Target, a bacterial amidohydrolase or one domain of it: MAQKPQFYPEEIERLRQAWQEMMQRRSEGIGSAWGDHYKLVAILRDCGVDAEFESSSQVENYVEHVITYGEAPDIY

Starting binder, a 125-residue nanobody: DVQLVESGGGLVQPGGSLRLSCAASGRTLSNYAVGWFRQAPGKEREFVVAINSNGNTDDAVSLEGRFTISRDNAKNTVYLQINSLRPEDTAVYYCASGEETGTDGFWLLSPDDYWGQGTLVTVSS

Backbone model:
């Protein structure tokens, strides 16, 4: 199985910006659930993450952990 | 083998319309999520619109409803209707299909999803 990738500062910043844009759209009531989650997952794939996600919550938990701690979560 | 083949791209004038097609073989699209994505020169691929097996759709709000997805089950084909075309819509358009998640009914992207080769839409300025 693929090893969890290390995250570089620029990768974390890409995720943080996408996260902030998603949260801003939600606060305005105009978010697109599929579009916002697609963007988060696409950045993760670019970073070398090949984890399988079973829910939108798993995607968000994963990304929030990375932008907060700089590393992939053990459980998401 | 699952194959997705996009068609219908071309050169159009601003304000025009196009319909793109995504014909599938090896998979009955009505049982899966299908979505349209695009990648403009020098930009990241972005989500446009998707439809799930129940017929529910979701589209990127920034596109202001100009992009509509539909499905013809008899032809195993999904369409993208693009109206009021703008130069910034110039991109390669891809269709993709994958399994819906069992927990919230959304299509969450997976490395195992199938993607077409893309069809180019050019909107002249």
């Amino acid at each position: 199985m693929a090893q969890k990738p290390q995250f570089y500062p620029e990768e974390i910043e890409r995720l943080r910006q996408a996260w902030q844009e998603m949260m801003q759209r939600r606060s305005e009531g105009i978010g697109s659930a599929w579009g916002d989650h697609y963007k988060l997952v696409a950045i993760l794939r670019d970073c070398g993450v090949d984890a399988e996600f079973e829910s939108s919550s798993q995607v968000e938990n994963y990304v929030e952990h990375v932008i907060t701690y700089g590393e992939a979560p053990d459980i998401y | 083998d699952v194959q997705l083949v996009e068609s219908g791209g071309g050169l159009v004038q601003p304000g025009g319309s196009l319909r793109l097609s995504c014909a599938a073989s090896g998979r009955t699209l009505s049982n899966y999520a299908v979505g349209w994505f695009r990648q403009a020169p020098g930009k990241e691929r972005e989500f446009v619109v998707a439809i799930n097996s129940n017929g529910n759709t979701d589209d990127a709000v920034s596109l202001e409803g100009r992009f509509t997805i539909s499905r013809d089950n008899a032809k195993n084909t999904v369409y993208l209707q693009i109206n009021s075309l703008r130069p910034e819509d110039t991109a390669v358009y891809y269709c993709a299909s994958g399994e819906e998640t069992g927990t919230d009914g959304f299509w969450l992207l997976s490395p195992d999803d199938y993607w077409g080769q893309g069809t180019l839409v050019t909107v002249s300025s």

The site centers on a target helix bearing Trp34, His37, Tyr38, Val41 and Arg45, flanked by loops around Ser32 and Glu54. The binder's CDR2 loop meets target Ser32 through Trp34, its framework covers Tyr38, and its CDR3 loop reaches both the helix and the Glu54 region. Residues are numbered sequentially along each chain, without an antibody scheme. Every structure here is predicted, and every effect rests on a computed assessment of the interface rather than a measurement.

## Round 1: Position 51

Problem: Binder Ile51, in CDR2, only grazes target Trp34. What does changing isoleucine 51 to leucine do?

Solution: The predicted effect is neutral, and the starting sequence remains the working design. Leucine grazes Trp34 too, so the branching of this side chain probably matters little.

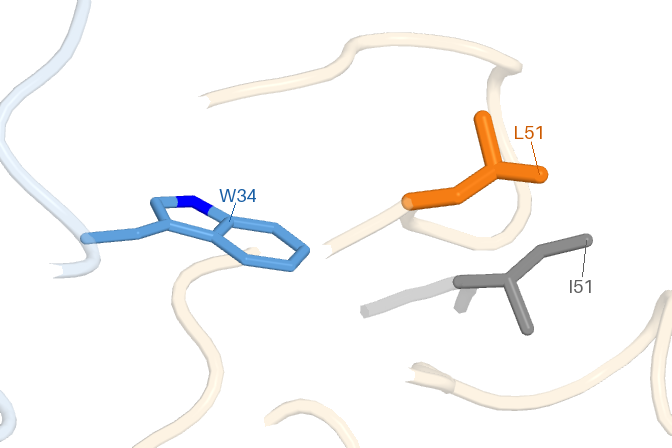
Isoleucine 51 to leucine beside target Trp34, with the old side chain gray, the new one orange and the target blue. In every panel, a dashed line is a polar contact in that particular model; the text counts only contacts that most of the models share.

## Round 2: Position 108

Problem: In CDR3, binder Leu108 rests on target Phe53 and Val59. How does leucine 108 to phenylalanine fare?

Solution: It performs about equally in silico and is not kept. The ring also reaches target Ser55 and Ser56, and binder Thr101 gains a hydrogen bond to the target backbone, yet the added contacts bring no clear advantage.

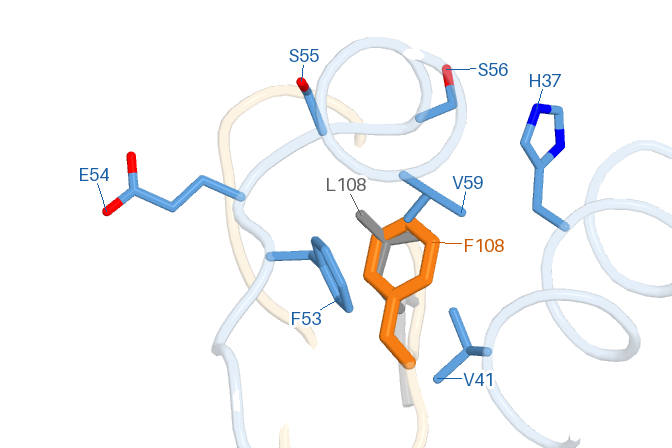
Leucine 108 to phenylalanine, with target Phe53, Ser55, Ser56 and Val59.

## Round 3: Positions 58, 106 and 108

Problem: Binder Asp58 lies against target Trp34 and hydrogen-bonds to Ser32 and the backbone of Ala33 and Trp34. Binder Phe106 covers Ala33 and Trp34, while binder Leu108 meets Phe53 and Val59. What follows from aspartate 58 to glutamine, phenylalanine 106 to proline and leucine 108 to phenylalanine?

Solution: The combination outperforms the working design in silico and takes its place. Gln58 hydrogen-bonds to target Trp34, the Pro106 backbone bonds to target Ser56, and Phe108 reaches target His37. Binder Trp107 and Leu109 now touch Trp34, suggesting that proline's restricted backbone rearranges CDR3. No single replacement can take the credit, and Phe108 alone is neutral.

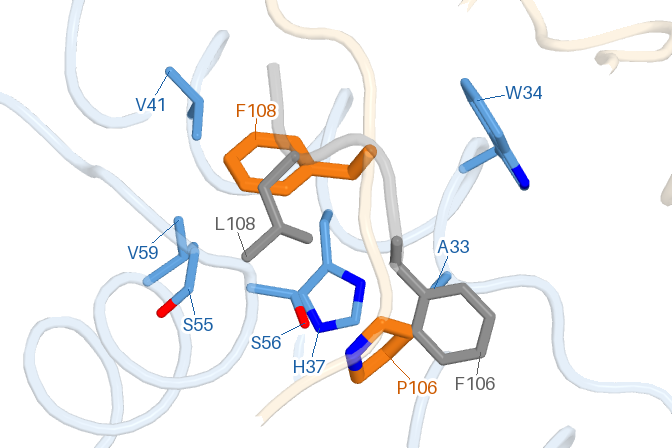
Leucine 108 to phenylalanine and phenylalanine 106 to proline, overlaid near target Trp34, His37 and Ser56.

## Round 4: Positions 104 and 112

Problem: In CDR3, binder Asp104 now just brushes target Ser57, and binder Asp112 forms a salt bridge with target Arg45. What happens with aspartate 104 to glycine and aspartate 112 to lysine?

Solution: The pair is computed to be strongly favorable, and both are carried forward. The binder shifts, leaving Gly104 in light contact with target Trp34, His37 and Ser56, and Lys112 without a steady partner. The binder's own Arg45 gains a hydrogen bond to target Tyr38, and binder Asn52 returns to Trp34. Glycine's flexibility or the reduced negative charge may allow better seating, but the two replacements cannot be separated.

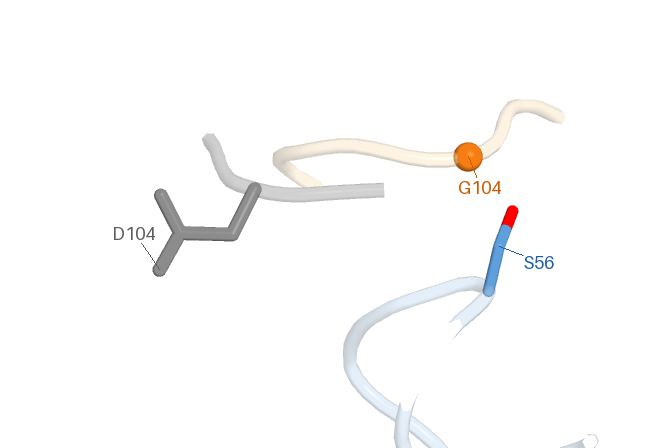
Aspartate 104 to glycine, overlaid near target Ser56.

## Round 5: Position 58

Problem: Binder Gln58 sits against target Trp34 and hydrogen-bonds to Ser32 and the backbone of Ala33 and Trp34. What is the effect of glutamine 58 to glutamate?

Solution: The variant is far inferior by the score, so glutamine stays. No reliable binding arrangement emerges. Glutamate lacks the amide's hydrogen-bond donor and adds a charge. Since aspartate occupies this spot in the starting design, the trouble may be charge combined with longer reach or the shifted interface.

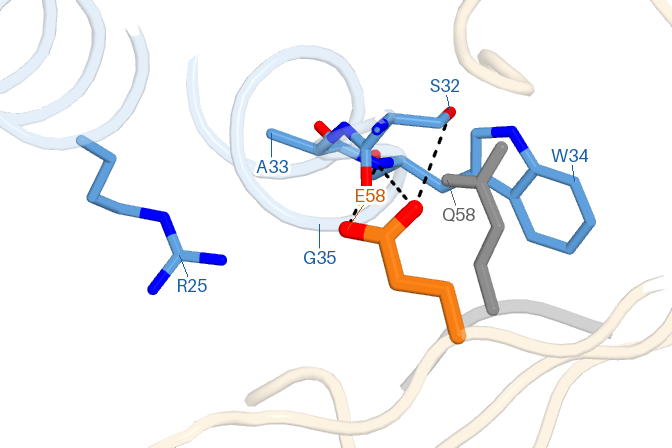
Glutamine 58 to glutamate, with target Ser32, Ala33 and Trp34.

## Round 6: Position 111

Problem: Binder Pro111, in CDR3, leans on target Glu52. What comes of proline 111 to glycine?

Solution: The predicted effect is negative, and proline is retained. Glycine only skims target Arg45. Although some contacts form elsewhere, binder Trp107 loses target His37, Val41 and Phe53, so the rigid proline probably helps position the loop.

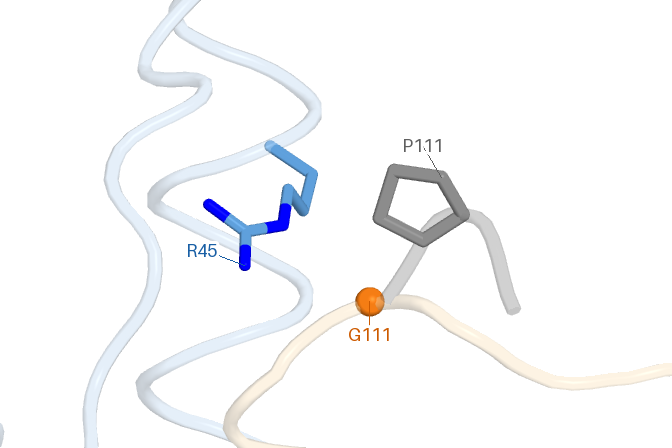
Proline 111 to glycine, overlaid near target Arg45.

## Round 7: Positions 104, 105 and 110

Problem: Three CDR3 residues make faint contacts: Gly104 with target Trp34, His37 and Ser56, Gly105 with Trp34, and Ser110 with target Glu52. How do glycine 104 to tyrosine, glycine 105 to aspartate and serine 110 to threonine fare together?

Solution: They underperform by a wide margin in silico and are dropped. The binder cannot be placed with confidence, so contacts offer no explanation. Losing adjacent glycines may restrict a turn that the loop needs.

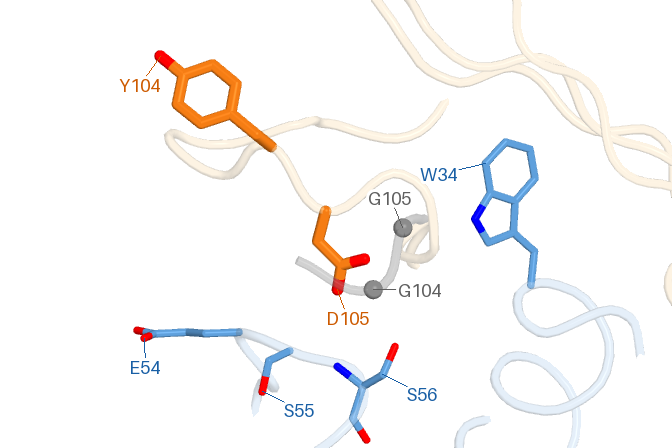
Glycine 105 to aspartate and glycine 104 to tyrosine, overlaid near target Trp34, Glu54 and Ser56.

## Round 8: Positions 50, 56 and 58

Problem: In CDR2, Ala50 and Gln58 press against target Trp34, Asn56 grazes it, and Gln58 also bonds to the nearby target backbone. What results from alanine 50 to isoleucine, asparagine 56 to threonine and glutamine 58 to valine?

Solution: This set is computed to be highly unfavorable and is not adopted. The complex has no dependable structure. Valine cannot make glutamine's side-chain hydrogen bonds, and isoleucine may crowd Trp34, though neither cause is isolated.

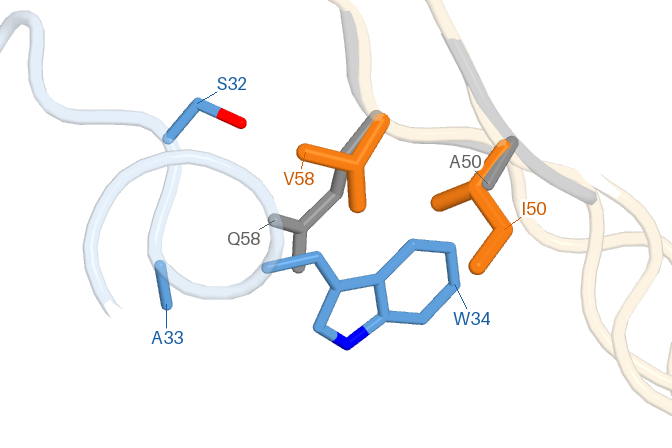
Glutamine 58 to valine and alanine 50 to isoleucine, overlaid near target Ser32, Ala33 and Trp34.

## Round 9: Positions 104 and 107

Problem: Binder Gly104 hardly meets the target, whereas binder Trp107 spreads across target His37, Tyr38, Val41, Phe53, Ser55, Ser56 and Val59. What do glycine 104 to glutamate and tryptophan 107 to leucine do?

Solution: The variant is about level by the score, leaving the working design unchanged. Glu104 rests on target Ser56, and Leu107 gives up His37, Tyr38 and Val41 but keeps the other contacts. The large ring seems dispensable, unless the two replacements offset each other.

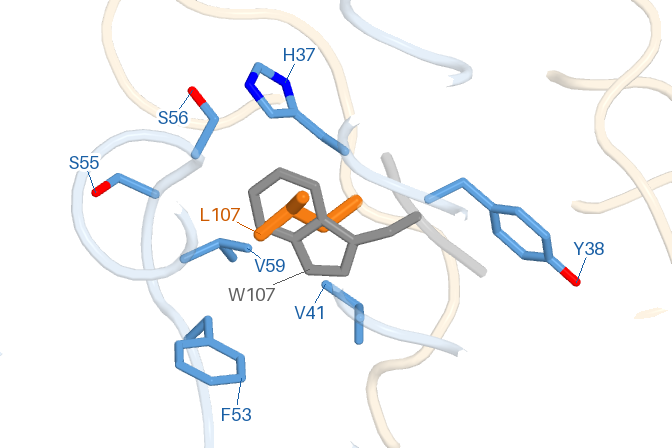
Tryptophan 107 to leucine, with target His37, Tyr38, Val41 and Phe53.

## Round 10: Position 107

Problem: Binder Trp107 still spans the target helix and the region from Phe53 to Val59. What about tryptophan 107 to lysine?

Solution: Lysine is superior by the score and joins the working design. It trades the broad packing for a salt bridge with target Glu54. Binder Phe108 gains target Trp34, and binder Phe47 regains Tyr38 as binder Trp115 loses it. The benefit likely comes from the charge pair, perhaps aided by this aromatic repacking.

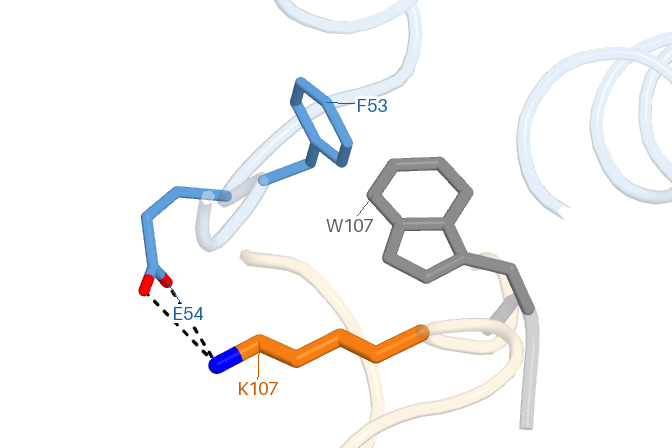
Tryptophan 107 to lysine, overlaid near target Phe53 and Glu54.

## Round 11: Positions 51, 59 and 106

Problem: Binder Ile51 brushes target Trp34, binder Pro106 now lies against that ring, and the backbone of binder Asp59 bonds to target Ser32. What follows from isoleucine 51 to leucine, aspartate 59 to glycine and proline 106 to arginine?

Solution: The predicted effect is sharply negative, and none is kept. The binder's placement becomes uncertain. Because Leu51 alone is neutral in round 1, suspicion falls on a looser backbone at 59 or the loss of proline's shape at 106.

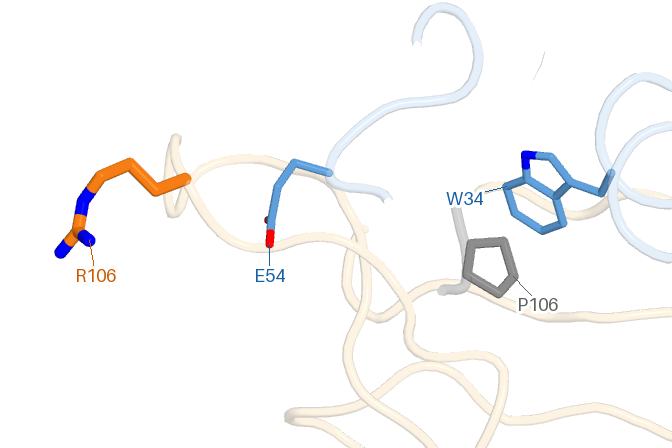
Proline 106 to arginine, overlaid near target Trp34 and Glu54.

## Round 12: Positions 59 and 104

Problem: Binder Asp59 holds target Ser32 through its backbone, and binder Gly104 lightly touches Trp34. How does the design respond to aspartate 59 to tyrosine and glycine 104 to leucine?

Solution: It underperforms severely in silico, and the pair is discarded. There are no trustworthy contacts to interpret. Added bulk may disturb either loop, although the Glu104 variant shows that position 104 can accept a side chain in some settings.

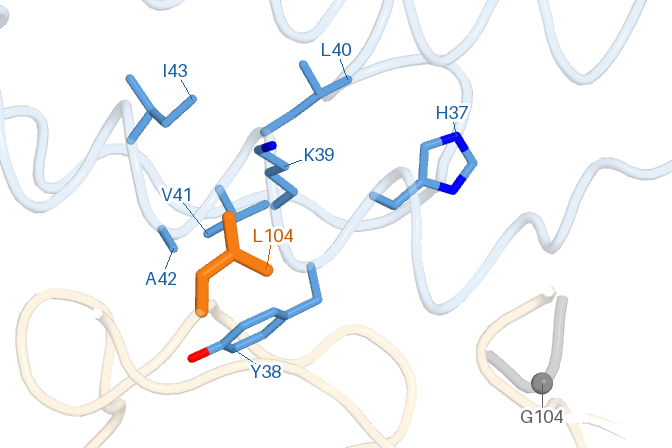
Glycine 104 to leucine, overlaid near target His37, Tyr38 and Val41.

## Round 13: Position 102

Problem: Binder Gly102, in CDR3, shares a backbone-to-backbone hydrogen bond with target Glu54. Does glycine 102 to serine matter?

Solution: The computed outcome is essentially unchanged, and glycine stays. Serine preserves the bond, as one might expect of an interaction that uses no side-chain atoms.

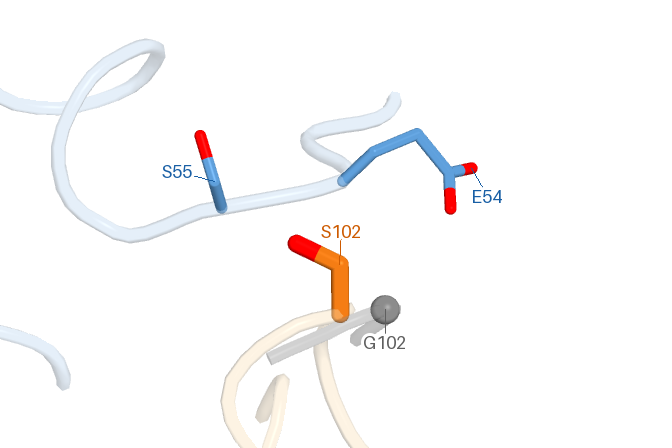
Glycine 102 to serine, with target Glu54 and Ser55.

## Round 14: Position 108

Problem: Binder Phe108 nestles among target Trp34, His37 and Tyr38. What does phenylalanine 108 to glutamate do?

Solution: The replacement is computed to be very unfavorable and is set aside. The binder docks differently, with Glu108 barely reaching target Trp34, Ser55 and Ser56. Leucine and phenylalanine are both accommodated here, which suggests that this patch wants a nonpolar partner and poorly repays stripping water from a carboxylate.

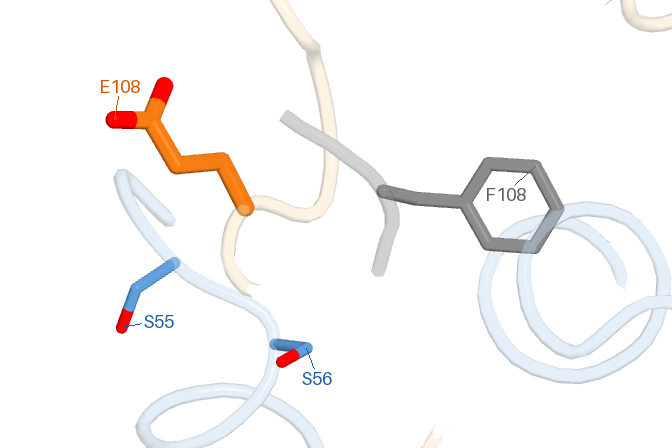
Phenylalanine 108 to glutamate, overlaid near target Ser55 and Ser56.

## Round 15: Positions 106 and 109

Problem: Binder Pro106 contacts target Trp34. Binder Leu109 fits against target Tyr38, Val41, Ala42 and Arg45, and its backbone bonds to that arginine. What comes of proline 106 to threonine and leucine 109 to arginine?

Solution: By the score the pair is greatly inferior, so the working design stands. No convincing complex is predicted. Arginine would bring charge onto a largely nonpolar surface beside another arginine, and threonine may relax the loop; either could contribute.

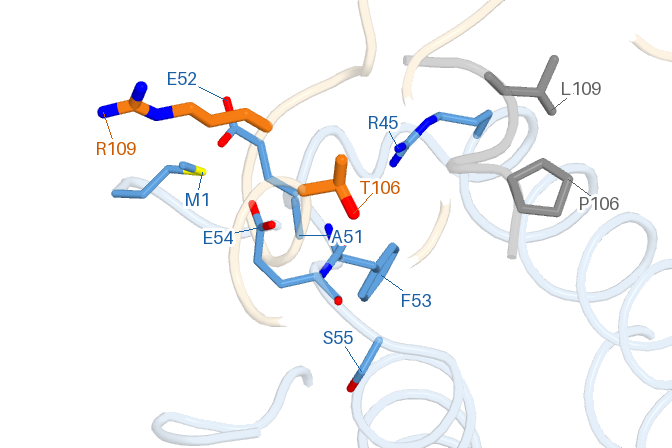
Leucine 109 to arginine and proline 106 to threonine, overlaid near target Arg45, Glu52 and Phe53.

## Round 16: Position 56

Problem: Binder Asn56, in CDR2, makes only glancing contact with target Trp34. How does asparagine 56 to aspartate fare?

Solution: Little changes in silico, and asparagine is retained. Aspartate is just as peripheral, so its charge probably remains in water.

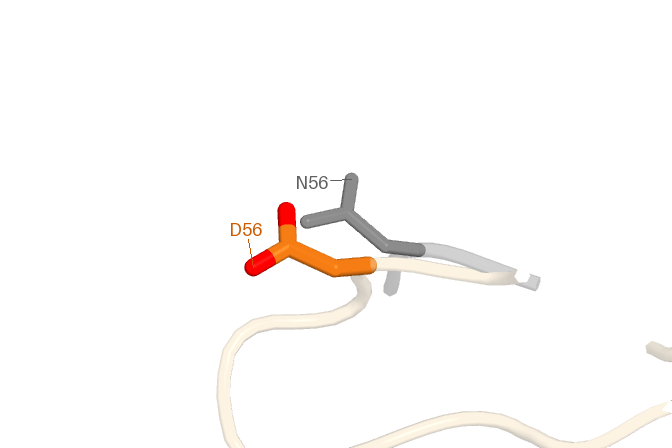
Asparagine 56 to aspartate, with no target residue close enough to be drawn.

## Round 17: Positions 107, 108 and 109

Problem: Binder Lys107 pairs with target Glu54, while binder Phe108 and Leu109 cover the target helix from Trp34 to Arg45. What results from lysine 107 to proline, phenylalanine 108 to methionine and leucine 109 to methionine?

Solution: A large negative effect is predicted, and the set is not kept. The binding geometry is unresolved. Proline cannot form the salt bridge, and flexible methionines may fit the helix less snugly, but their shares of the loss are unknown.

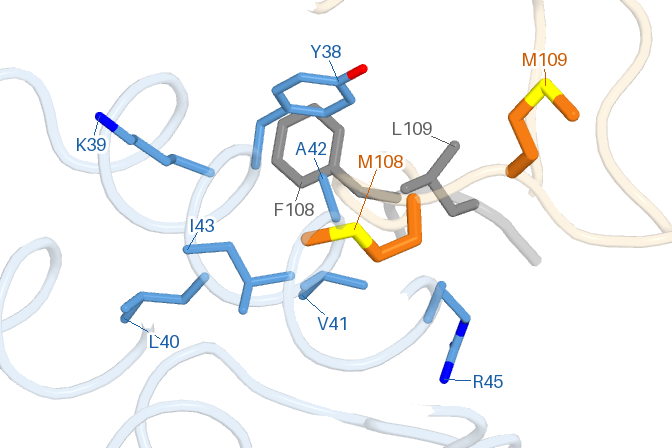
Phenylalanine 108 to methionine and leucine 109 to methionine, overlaid near target Tyr38, Val41 and Arg45.

## What the target wants

The best design overall is the one from round 10: DVQLVESGGGLVQPGGSLRLSCAASGRTLSNYAVGWFRQAPGKEREFVVAINSNGNTQDAVSLEGRFTISRDNAKNTVYLQINSLRPEDTAVYYCASGEETGTGGPKFLSPKDYWGQGTLVTVSS

It carries Gln58, Gly104, Pro106, Lys107, Phe108 and Lys112. It far outperforms the starting binder in silico, and its interface is predicted with confidence.

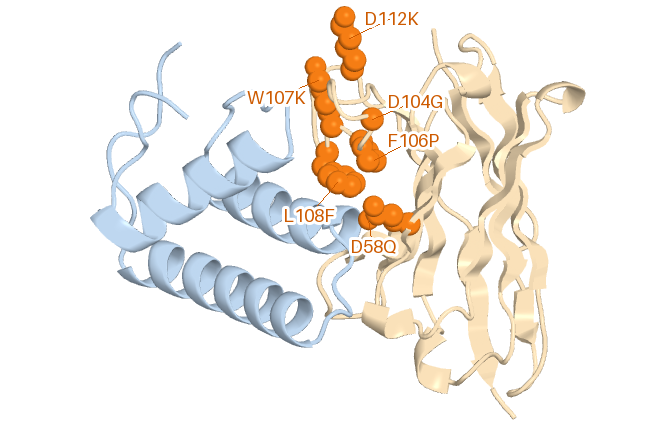
The whole final complex, with the target pale blue, the binder pale orange and the side chains that differ from the start as orange spheres.

The predictions favor nonpolar cover for the target helix. Binder Phe108 meets target Trp34, His37 and Tyr38, and binder Leu109 continues along Val41 and Ala42. Framework Phe37 and Phe47 add to this cover, framework Arg45 bonds to target Tyr38, and framework Glu44 pairs with target Arg14, though no round varies these four.

Around that core, the favored binder has a neutral amide at 58 for the target backbone at Ala33 and Trp34, and a positive side chain at 107 for target Glu54. Loop shape appears to matter too: proline is preferred to glycine at 111, while Gly104, Pro106 and Lys112 are supported only as parts of combinations. Conservative replacements at 51, 56 and 102 make little difference.

The predictions argue against glutamate at binder position 58 or 108 and glycine at 111. With less certainty, since the evidence comes from grouped replacements, they also discourage bulk at 50, arginine at 109, and giving up Asp59, Gly105 or Pro106.